Side-chain changes in a nanobody against a Shewanella Hpt protein

Our target is the Hpt domain-containing protein from Shewanella indica: MREQLLHELLNANEADLISLKSALKDGDEDKTKSIAHKIKGAAKIISATSIVKHCEQLEQAETLEEASVYLVTLSNSLEHLAGDIRSYLSSKKKEQMDFAI

We start from this nanobody, numbered sequentially along its chain: QVQLQESGGGLVQAGSSLRLACAATGSSLSSYSVGWYRQAPGKQRGMVAIIIKDGATGYADSVKGRFTISRDNAKNTVYLQMNSLKPEDTATYYCHAVDSGGRRSYSGSYHYWGQGTQVTVSS

Predicted starting complex, target first:
């Protein structure tokens, strides 16, 4: 997987999570489900199956109350994924430094 | 149709614990999202805790780590265990149940409220 794709995913997920929280606060069902669908598509590309599951739960939520609970779960999973991606990118930068010596 | 009855409120000192109960009749709560909301005089009613039908929970930041919501399907009852109570927790506490009615629409949900139970926390 290319480092550029991972940087783009970090930025997109951060922006999408902010938009998702705003959409749910407004009670905007269509926007909430659309953003969840977008995040799911990107998560499938990197086989982040936990993120895919939480996005599906949010897409299938039947009430605002269910959606608000699943948003917390998705947010936690996205933060965990972001930590893993940053750790990976940091280790690749260290490898490049070691090689240059 | 579901009817909700809260109990377990009272006057307690800061640092104490209380357990609120929301007993339901007329329908099983197992398919509902059930929440506790509270309202202090002059304030808006605010969410405290929610448990949804798959058992997942959500909490207001002000109560996280101190309050626990749980469901007992055999008793058709949802509980709010409130630990480390503060004067700021003083409010009327309302049980709220939401039934989607099988619809995939936030606006098509059925909402049911209890009458409320008073919790007063003195310093």
């Amino acid at each position: 997987m290319r480092e550029q794709l991972l940087h783009e995913l970090l930025n997109a997920n951060e922006a999408d999570l902010i938009s998702l929280k705003s959409a749910l606060k407004d009670g905007d069902e269509d926007k909430t489900k659309s953003i969840a669908h977008k995040i799911k598509g990107a998560a499938k590309i990197i086989s982040a199956t936990s993120i895919v599951k939480h996005c599906e739960q949010l897409e299938q939520a039947e009430t605002l109350e269910e959606a608000s609970v699943y948003l917390v779960t998705l947010s936690n999973s996205l933060e965990h994924l972001a930590g893993d991606i940053r750790s990976y990118l940091s280790s690749k930068k260290k490898e490049q430094m070691d090689f240059a010596i | 149709q579901v009817q909700l009855q809260e109990s377990g409120g009272g006057l307690v000192q800061a640092g104490s614990s209380l357990r609120l109960a929301c007993a339901a009749t007329g329908s099983s709560l197992s398919s509902y999202s059930v929440g506790w909301y509270r309202q202090a005089p002059g304030k808006q009613r605010g969410m405290v805790a929610i448990i949804i039908k798959d058992g997942a929970t959500g909490y207001a930041d002000s109560v996280k780590g101190r309050f626990t919501i749980s469901r007992d399907n055999a008793k058709n009852t949802v509980y709010l265990q409130m630990n480390s109570l503060k004067p700021e927790d003083t409010a009327t506490y309302y049980c709220h149940a939401v039934d989607s009615g099988g619809r995939r629409s936030y606006s098509g949900s059925y909402h049911y409220w209890g009458q409320g139970t008073q919790v007063t926390v003195s310093s």

All the structures and binding effects we discuss are computed predictions, and none is an experimental finding.

We begin with Asp99Ser, in the binder's CDR3. Relative to the starting design, it makes the predicted interaction stronger. Asp99 has no persistent contact with the target, and the serine only grazes target Thr63. The likelier explanation is that we remove a negative charge near a surface rich in glutamates. This variant becomes the working design.

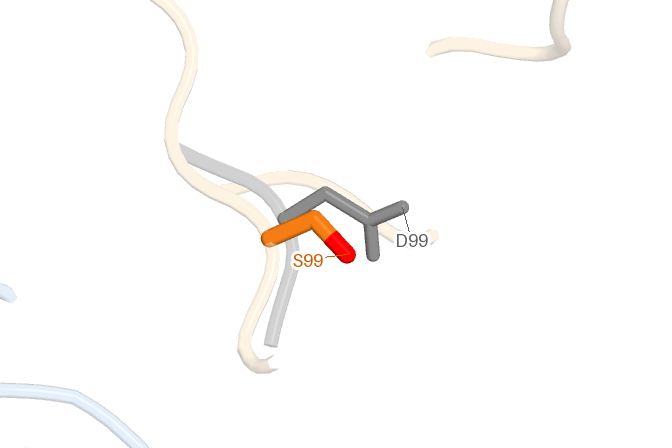
Asp99Ser is shown with the old side chain gray and the new one orange; target residues, blue in close-ups, are too distant to appear here. The close-ups each come from a single predicted structure, whose polar contacts are dashed; only those that persist from model to model count as bonds in the text.

Next is Ile52Trp, in CDR2, which is expected to bind far worse than the working design. Ile52 rests against Glu66, Val69 and Tyr70 on a target helix. With tryptophan, no reliable bound structure emerges, suggesting that the large ring does not fit there. We keep isoleucine.

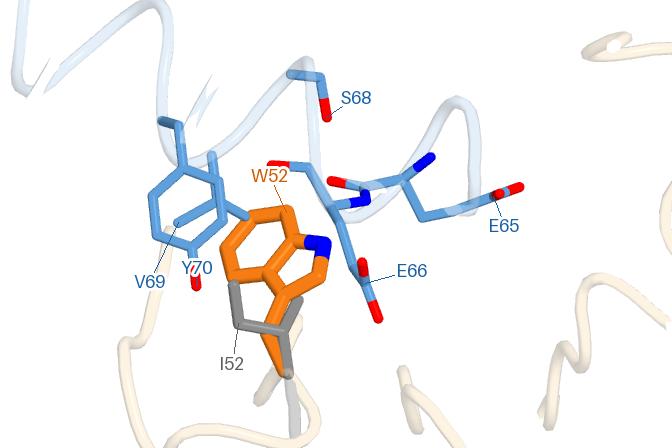
Ile52Trp is overlaid on the earlier pose, beside target Glu66, Val69 and Tyr70.

The variant Ser33Arg + Ala56Ile is modelled as a severely compromised binder. In CDR1, Ser33 skims target Thr63, Glu65 and Glu66, while in CDR2, Ala56 skims target Val69. With both enlarged, the binder cannot be placed with confidence. Arginine might seem suited to those glutamates, but crowding at either position may outweigh any attraction.

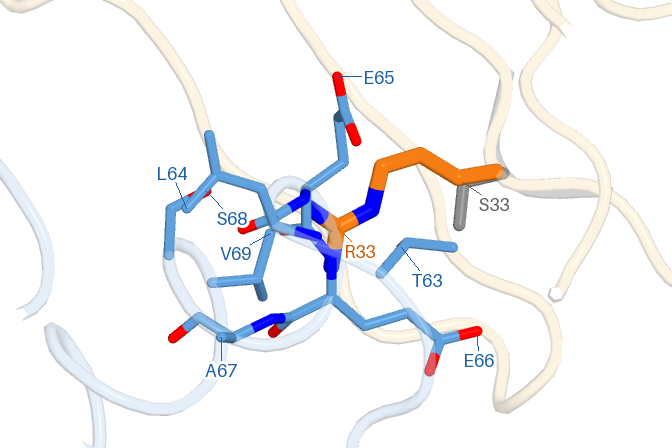
Ser33Arg is overlaid on the earlier pose, with target Thr63 through Val69.

After Ser100Thr + Ser105Asn, both in CDR3, predicted binding deteriorates. Ser100 makes a hydrogen bond to target Glu62, and threonine keeps the contact but loses the bond. Position 105 brushes target Glu29 and Glu62 either way. Threonine's extra methyl group may sit awkwardly, though we cannot separate the two changes.

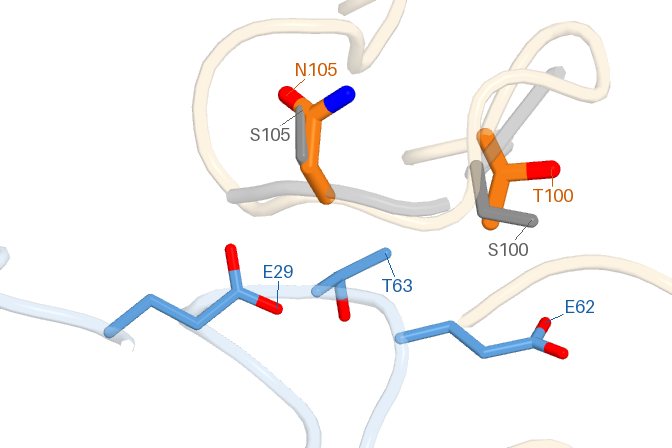
Ser100Thr + Ser105Asn is shown with target Glu29, Glu62 and Thr63.

Relative to the working design, Ser99Phe + His111Leu makes the computed interaction much weaker. These CDR3 positions lose their light contacts with target Thr63 and Glu65, respectively, and binder Tyr106 no longer rests against target Glu62. Neither hydrophobic replacement finds a lasting partner on the target, and together they may disturb the loop.

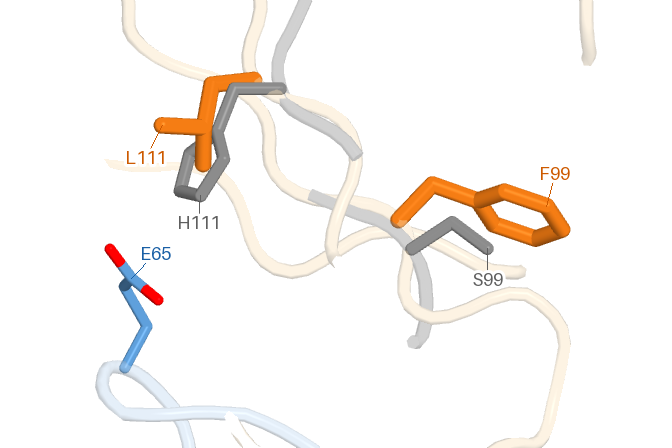
Ser99Phe + His111Leu is shown with target Glu65.

Now consider Ile52Leu + Tyr106Trp, which is expected to bind better than the working design. Leucine meets the same three helix residues as isoleucine. In CDR3, Tyr106 lies against target Glu29, Lys33, Glu62, Thr63, Leu64 and Ala67, with a backbone hydrogen bond to Glu29.

Tryptophan keeps all of that, reaches target Leu24, Gly27 and Thr32, and adds a hydrogen bond to the backbone of target Ala61. Its larger ring plausibly fills the space between these two stretches of the target more completely, although leucine may contribute too. We carry both changes forward.

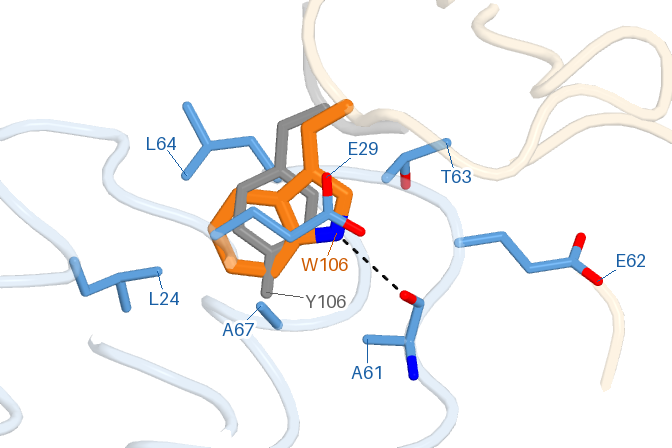
Tyr106Trp is shown with target residues including Leu24, Glu29, Ala61 and Leu64.

The variant Ser100Leu + Trp106His is predicted to be a badly compromised binder. It replaces both the hydroxyl that bonds to target Glu62 and the broad ring we just introduced. No dependable complex results, so we can only infer that the smaller, more polar histidine fills the site poorly, or that leucine interferes.

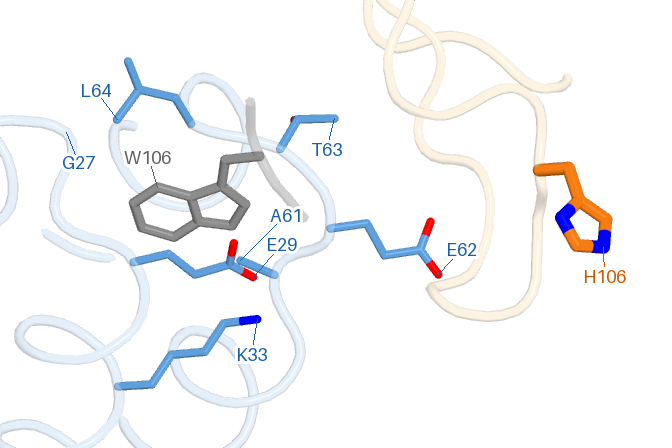
Trp106His is overlaid on the earlier pose, near target Glu29, Lys33 and Leu64.

With His111Tyr alone, modelled binding deteriorates. Either ring only grazes target Glu65, but binder His96 loses its own contact with that glutamate. A larger residue at the edge may therefore unsettle a neighbor's packing, and we keep histidine.

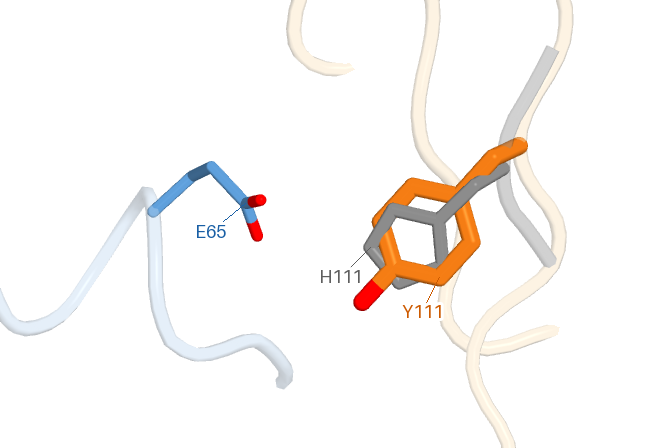
His111Tyr is shown beside target Glu65.

Ser109Ala, in CDR3, makes the predicted interaction neither stronger nor weaker. Serine lightly touches target Glu62 and Thr63, and alanine retains only the touch on Thr63. The hydroxyl appears to contribute little, and the working design stays as it is.

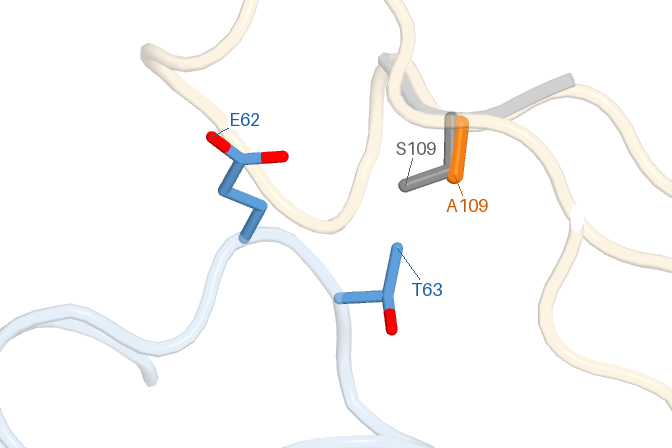
Ser109Ala is shown with target Glu62 and Thr63.

Back in CDR2, Leu52Phe + Thr57Trp is expected to bind far worse. Phenylalanine still meets target Glu66, Val69 and Tyr70, and position 57 still just reaches target Val69, so the contacts do not explain the loss. A poor aromatic fit at 52 would agree with Ile52Trp, but Trp57 could also be responsible.

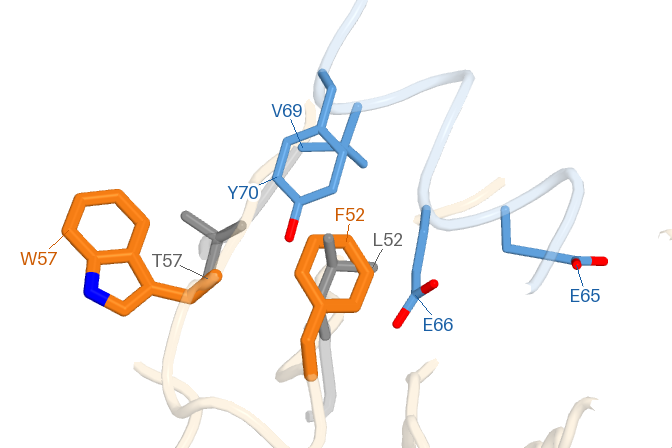
Leu52Phe + Thr57Trp is shown with target Glu65, Glu66, Val69 and Tyr70.

The variant Val98Ala + Trp106Tyr is modelled as a greatly weakened binder. In CDR3, Val98 lies against target Thr63 and Glu65, whereas alanine reaches only Glu65. Tyrosine gives up several of tryptophan's contacts, including target Leu24, Thr32 and the bond to Ala61. Binder Lys53 also loses its salt bridge to target Glu62. Shrinking both side chains seems to loosen the interface broadly.

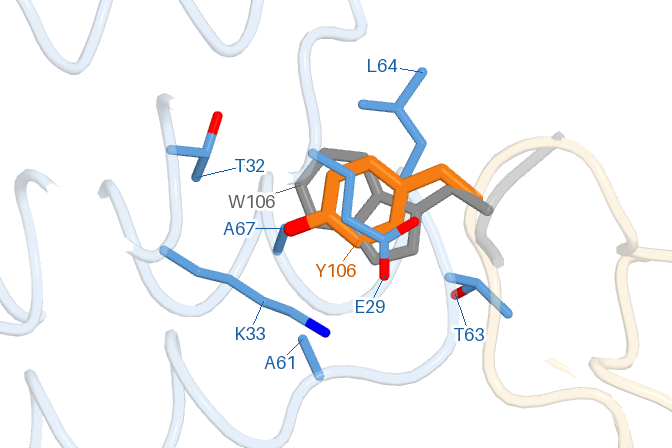
Trp106Tyr is shown with target residues including Glu29, Thr32, Ala61 and Leu64.

After Arg104Tyr + Trp106Tyr, computed binding deteriorates. Position 104, in CDR3, grazes target Glu29 with either residue. Tyr106 loses target Thr32, Lys33, Glu62 and the bond to Ala61. Binder Ser105 gains a backbone hydrogen bond to target Glu29, while binder Ser100 loses its bond to target Glu62. Both returns to tyrosine point toward a preference for tryptophan, though neither isolates it.

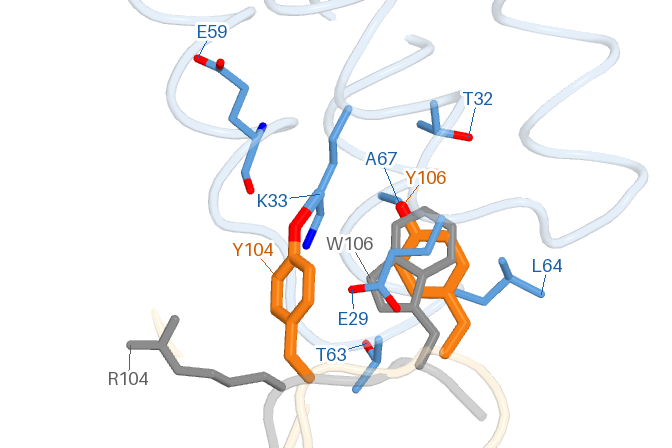
Arg104Tyr + Trp106Tyr is shown with target residues including Glu29, Lys33 and Leu64.

Relative to the working design, Leu52Tyr + Ser105Leu makes the predicted interaction much weaker. Leu52 sits against the target helix, and Ser105 skims target Glu29 and Glu62. The variant has no trustworthy pose from which to read new contacts. Leu105 may share the blame, but three different aromatic residues at 52 now coincide with large losses.

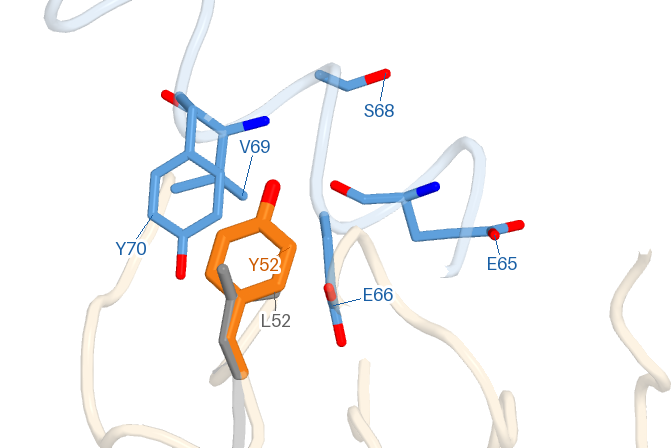
Leu52Tyr is overlaid on the earlier pose, beside target Glu66, Val69 and Tyr70.

Ser99Thr + Ser109Asn is expected to bind about as well as the working design. Threonine, like serine, is uncharged and just brushes target Thr63. Asn109 turns a glancing contact into a hydrogen bond to the backbone of target Glu62. That bond may merely replace one to water, and we adopt neither change.

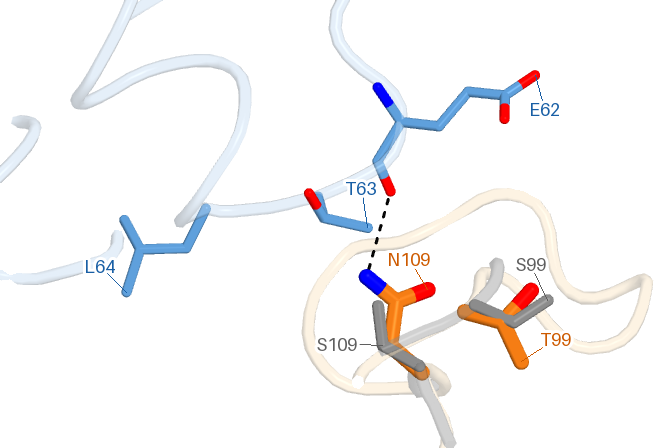
Ser99Thr + Ser109Asn is shown with target Glu62, Thr63 and Leu64.

The variant Val98Ile + Ser100Thr is modelled as a compromised binder. Isoleucine keeps valine's contacts with target Thr63 and Glu65, but binder His96 loses touch with Glu65. Thr100 again lacks serine's hydrogen bond to target Glu62. Each change adds only one carbon, which suggests little spare room along this part of CDR3.

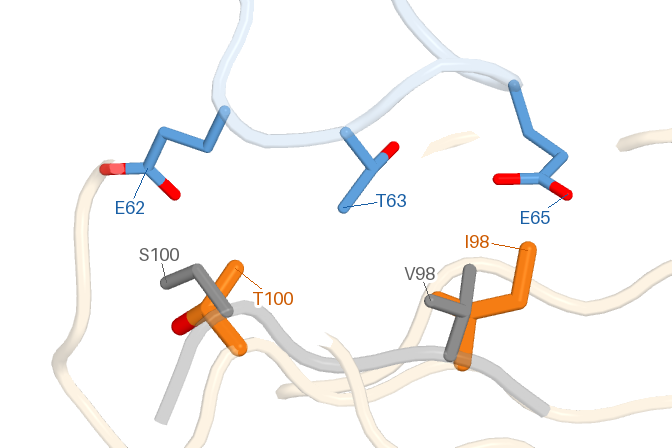
Val98Ile + Ser100Thr is shown with target Glu62, Thr63 and Glu65.

After Gly58Pro + Trp106Leu, predicted binding deteriorates sharply. Gly58, in CDR2, only just reaches target Val69, while Trp106 has the widest contacts of any binder residue. Without them, no convincing complex forms. Proline may distort the backbone, and leucine can supply neither tryptophan's flat surface nor its side-chain hydrogen bond donor.

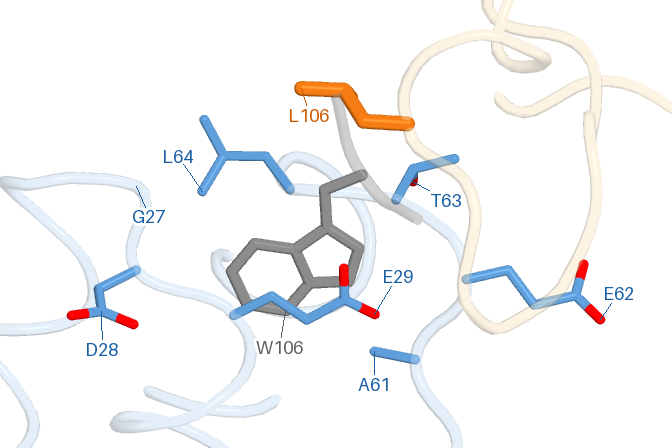
Trp106Leu is overlaid on the earlier pose, near target Glu29, Ala61 and Leu64.

Leu52Val + Arg104Lys leaves the computed interaction about as strong as before. Valine keeps target Glu66 and Val69 but loses Tyr70. Where Arg104 grazes target Glu29, lysine forms a salt bridge with target Glu62. Binder Asp54 and Trp106 also gain packing against target Tyr70 and Asp28, respectively. Gains and losses may cancel, and the working design is unchanged.

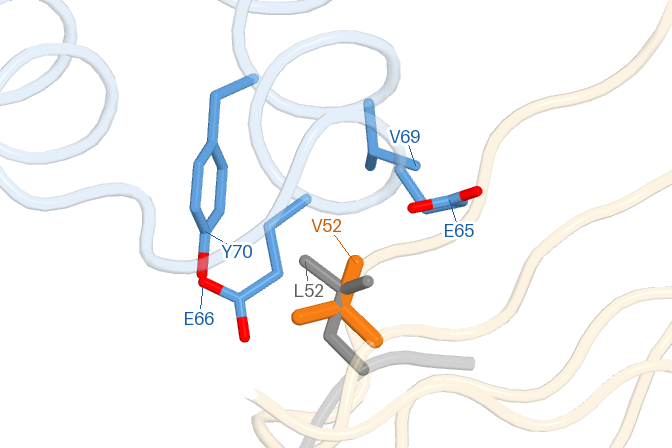
Leu52Val is shown with target Glu65, Glu66, Val69 and Tyr70.

Gly58Ala + Ser105Gly is expected to bind better than the working design. Alanine's methyl group turns a faint touch on target Val69 into hydrophobic packing. Gly105 still skims target Glu29, no longer reaches Glu62, and may let the loop settle beside binder Trp106. Either change could account for the gain, which comes even though binder Ser100 loses its hydrogen bond to target Glu62. We keep both.

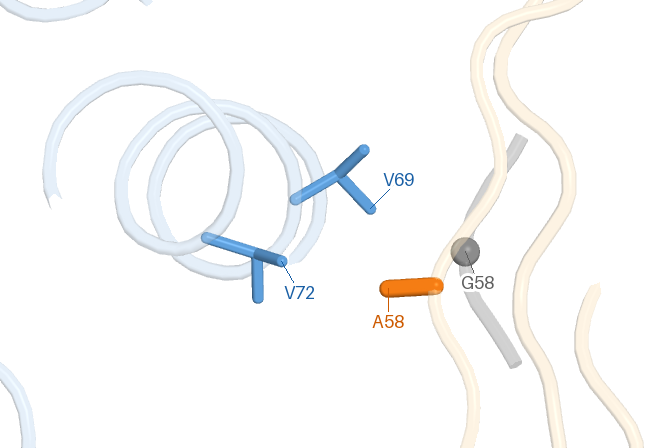
Gly58Ala is shown with target Val69 and Val72.

Our best design therefore carries Ile52Leu + Gly58Ala + Asp99Ser + Ser105Gly + Tyr106Trp. Its interface is modelled with confidence, and it is predicted to bind far better than the starting nanobody.

Here is its sequence: QVQLQESGGGLVQAGSSLRLACAATGSSLSSYSVGWYRQAPGKQRGMVAIILKDGATAYADSVKGRFTISRDNAKNTVYLQMNSLKPEDTATYYCHAVSSGGRRGWSGSYHYWGQGTQVTVSS

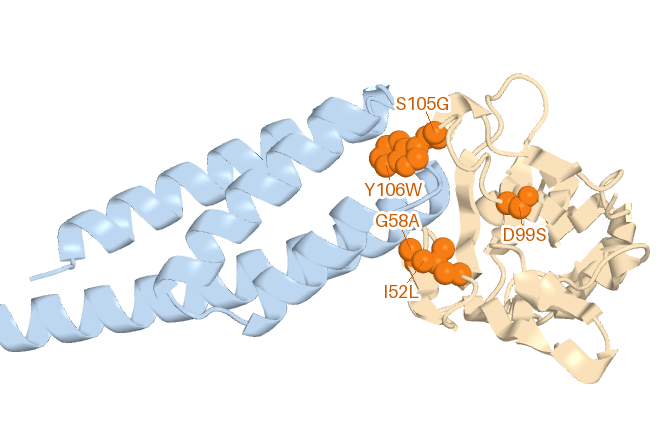
The final complex has the target in pale blue and the binder in pale orange, with side chains that differ from the start as orange spheres.

So what does this target want? The predictions favor tryptophan at binder position 106, spanning the target surface from Leu24 and Glu29 to Leu64 and Ala67. Around target Val69, they favor modest aliphatic side chains: the binder's Ile50, Ala58, and leucine or a similar residue at 52. Binder His96 and Val98 lie against target Glu65, while binder Lys53 pairs with target Glu62 and binder Asp54 bonds to target Tyr70. Of these, positions 50, 53, 54 and 96 are never varied, so their roles rest on contacts alone.

Near the target's glutamates, the predictions favor a small, uncharged polar residue at binder position 99 and small residues at 100 and 105. They disfavor aromatic rings at 52, smaller replacements for Trp106, tyrosine at 111, and most variants that add bulk at the edges. Overall, they seem to reward close fit more consistently than any single added hydrogen bond or salt bridge.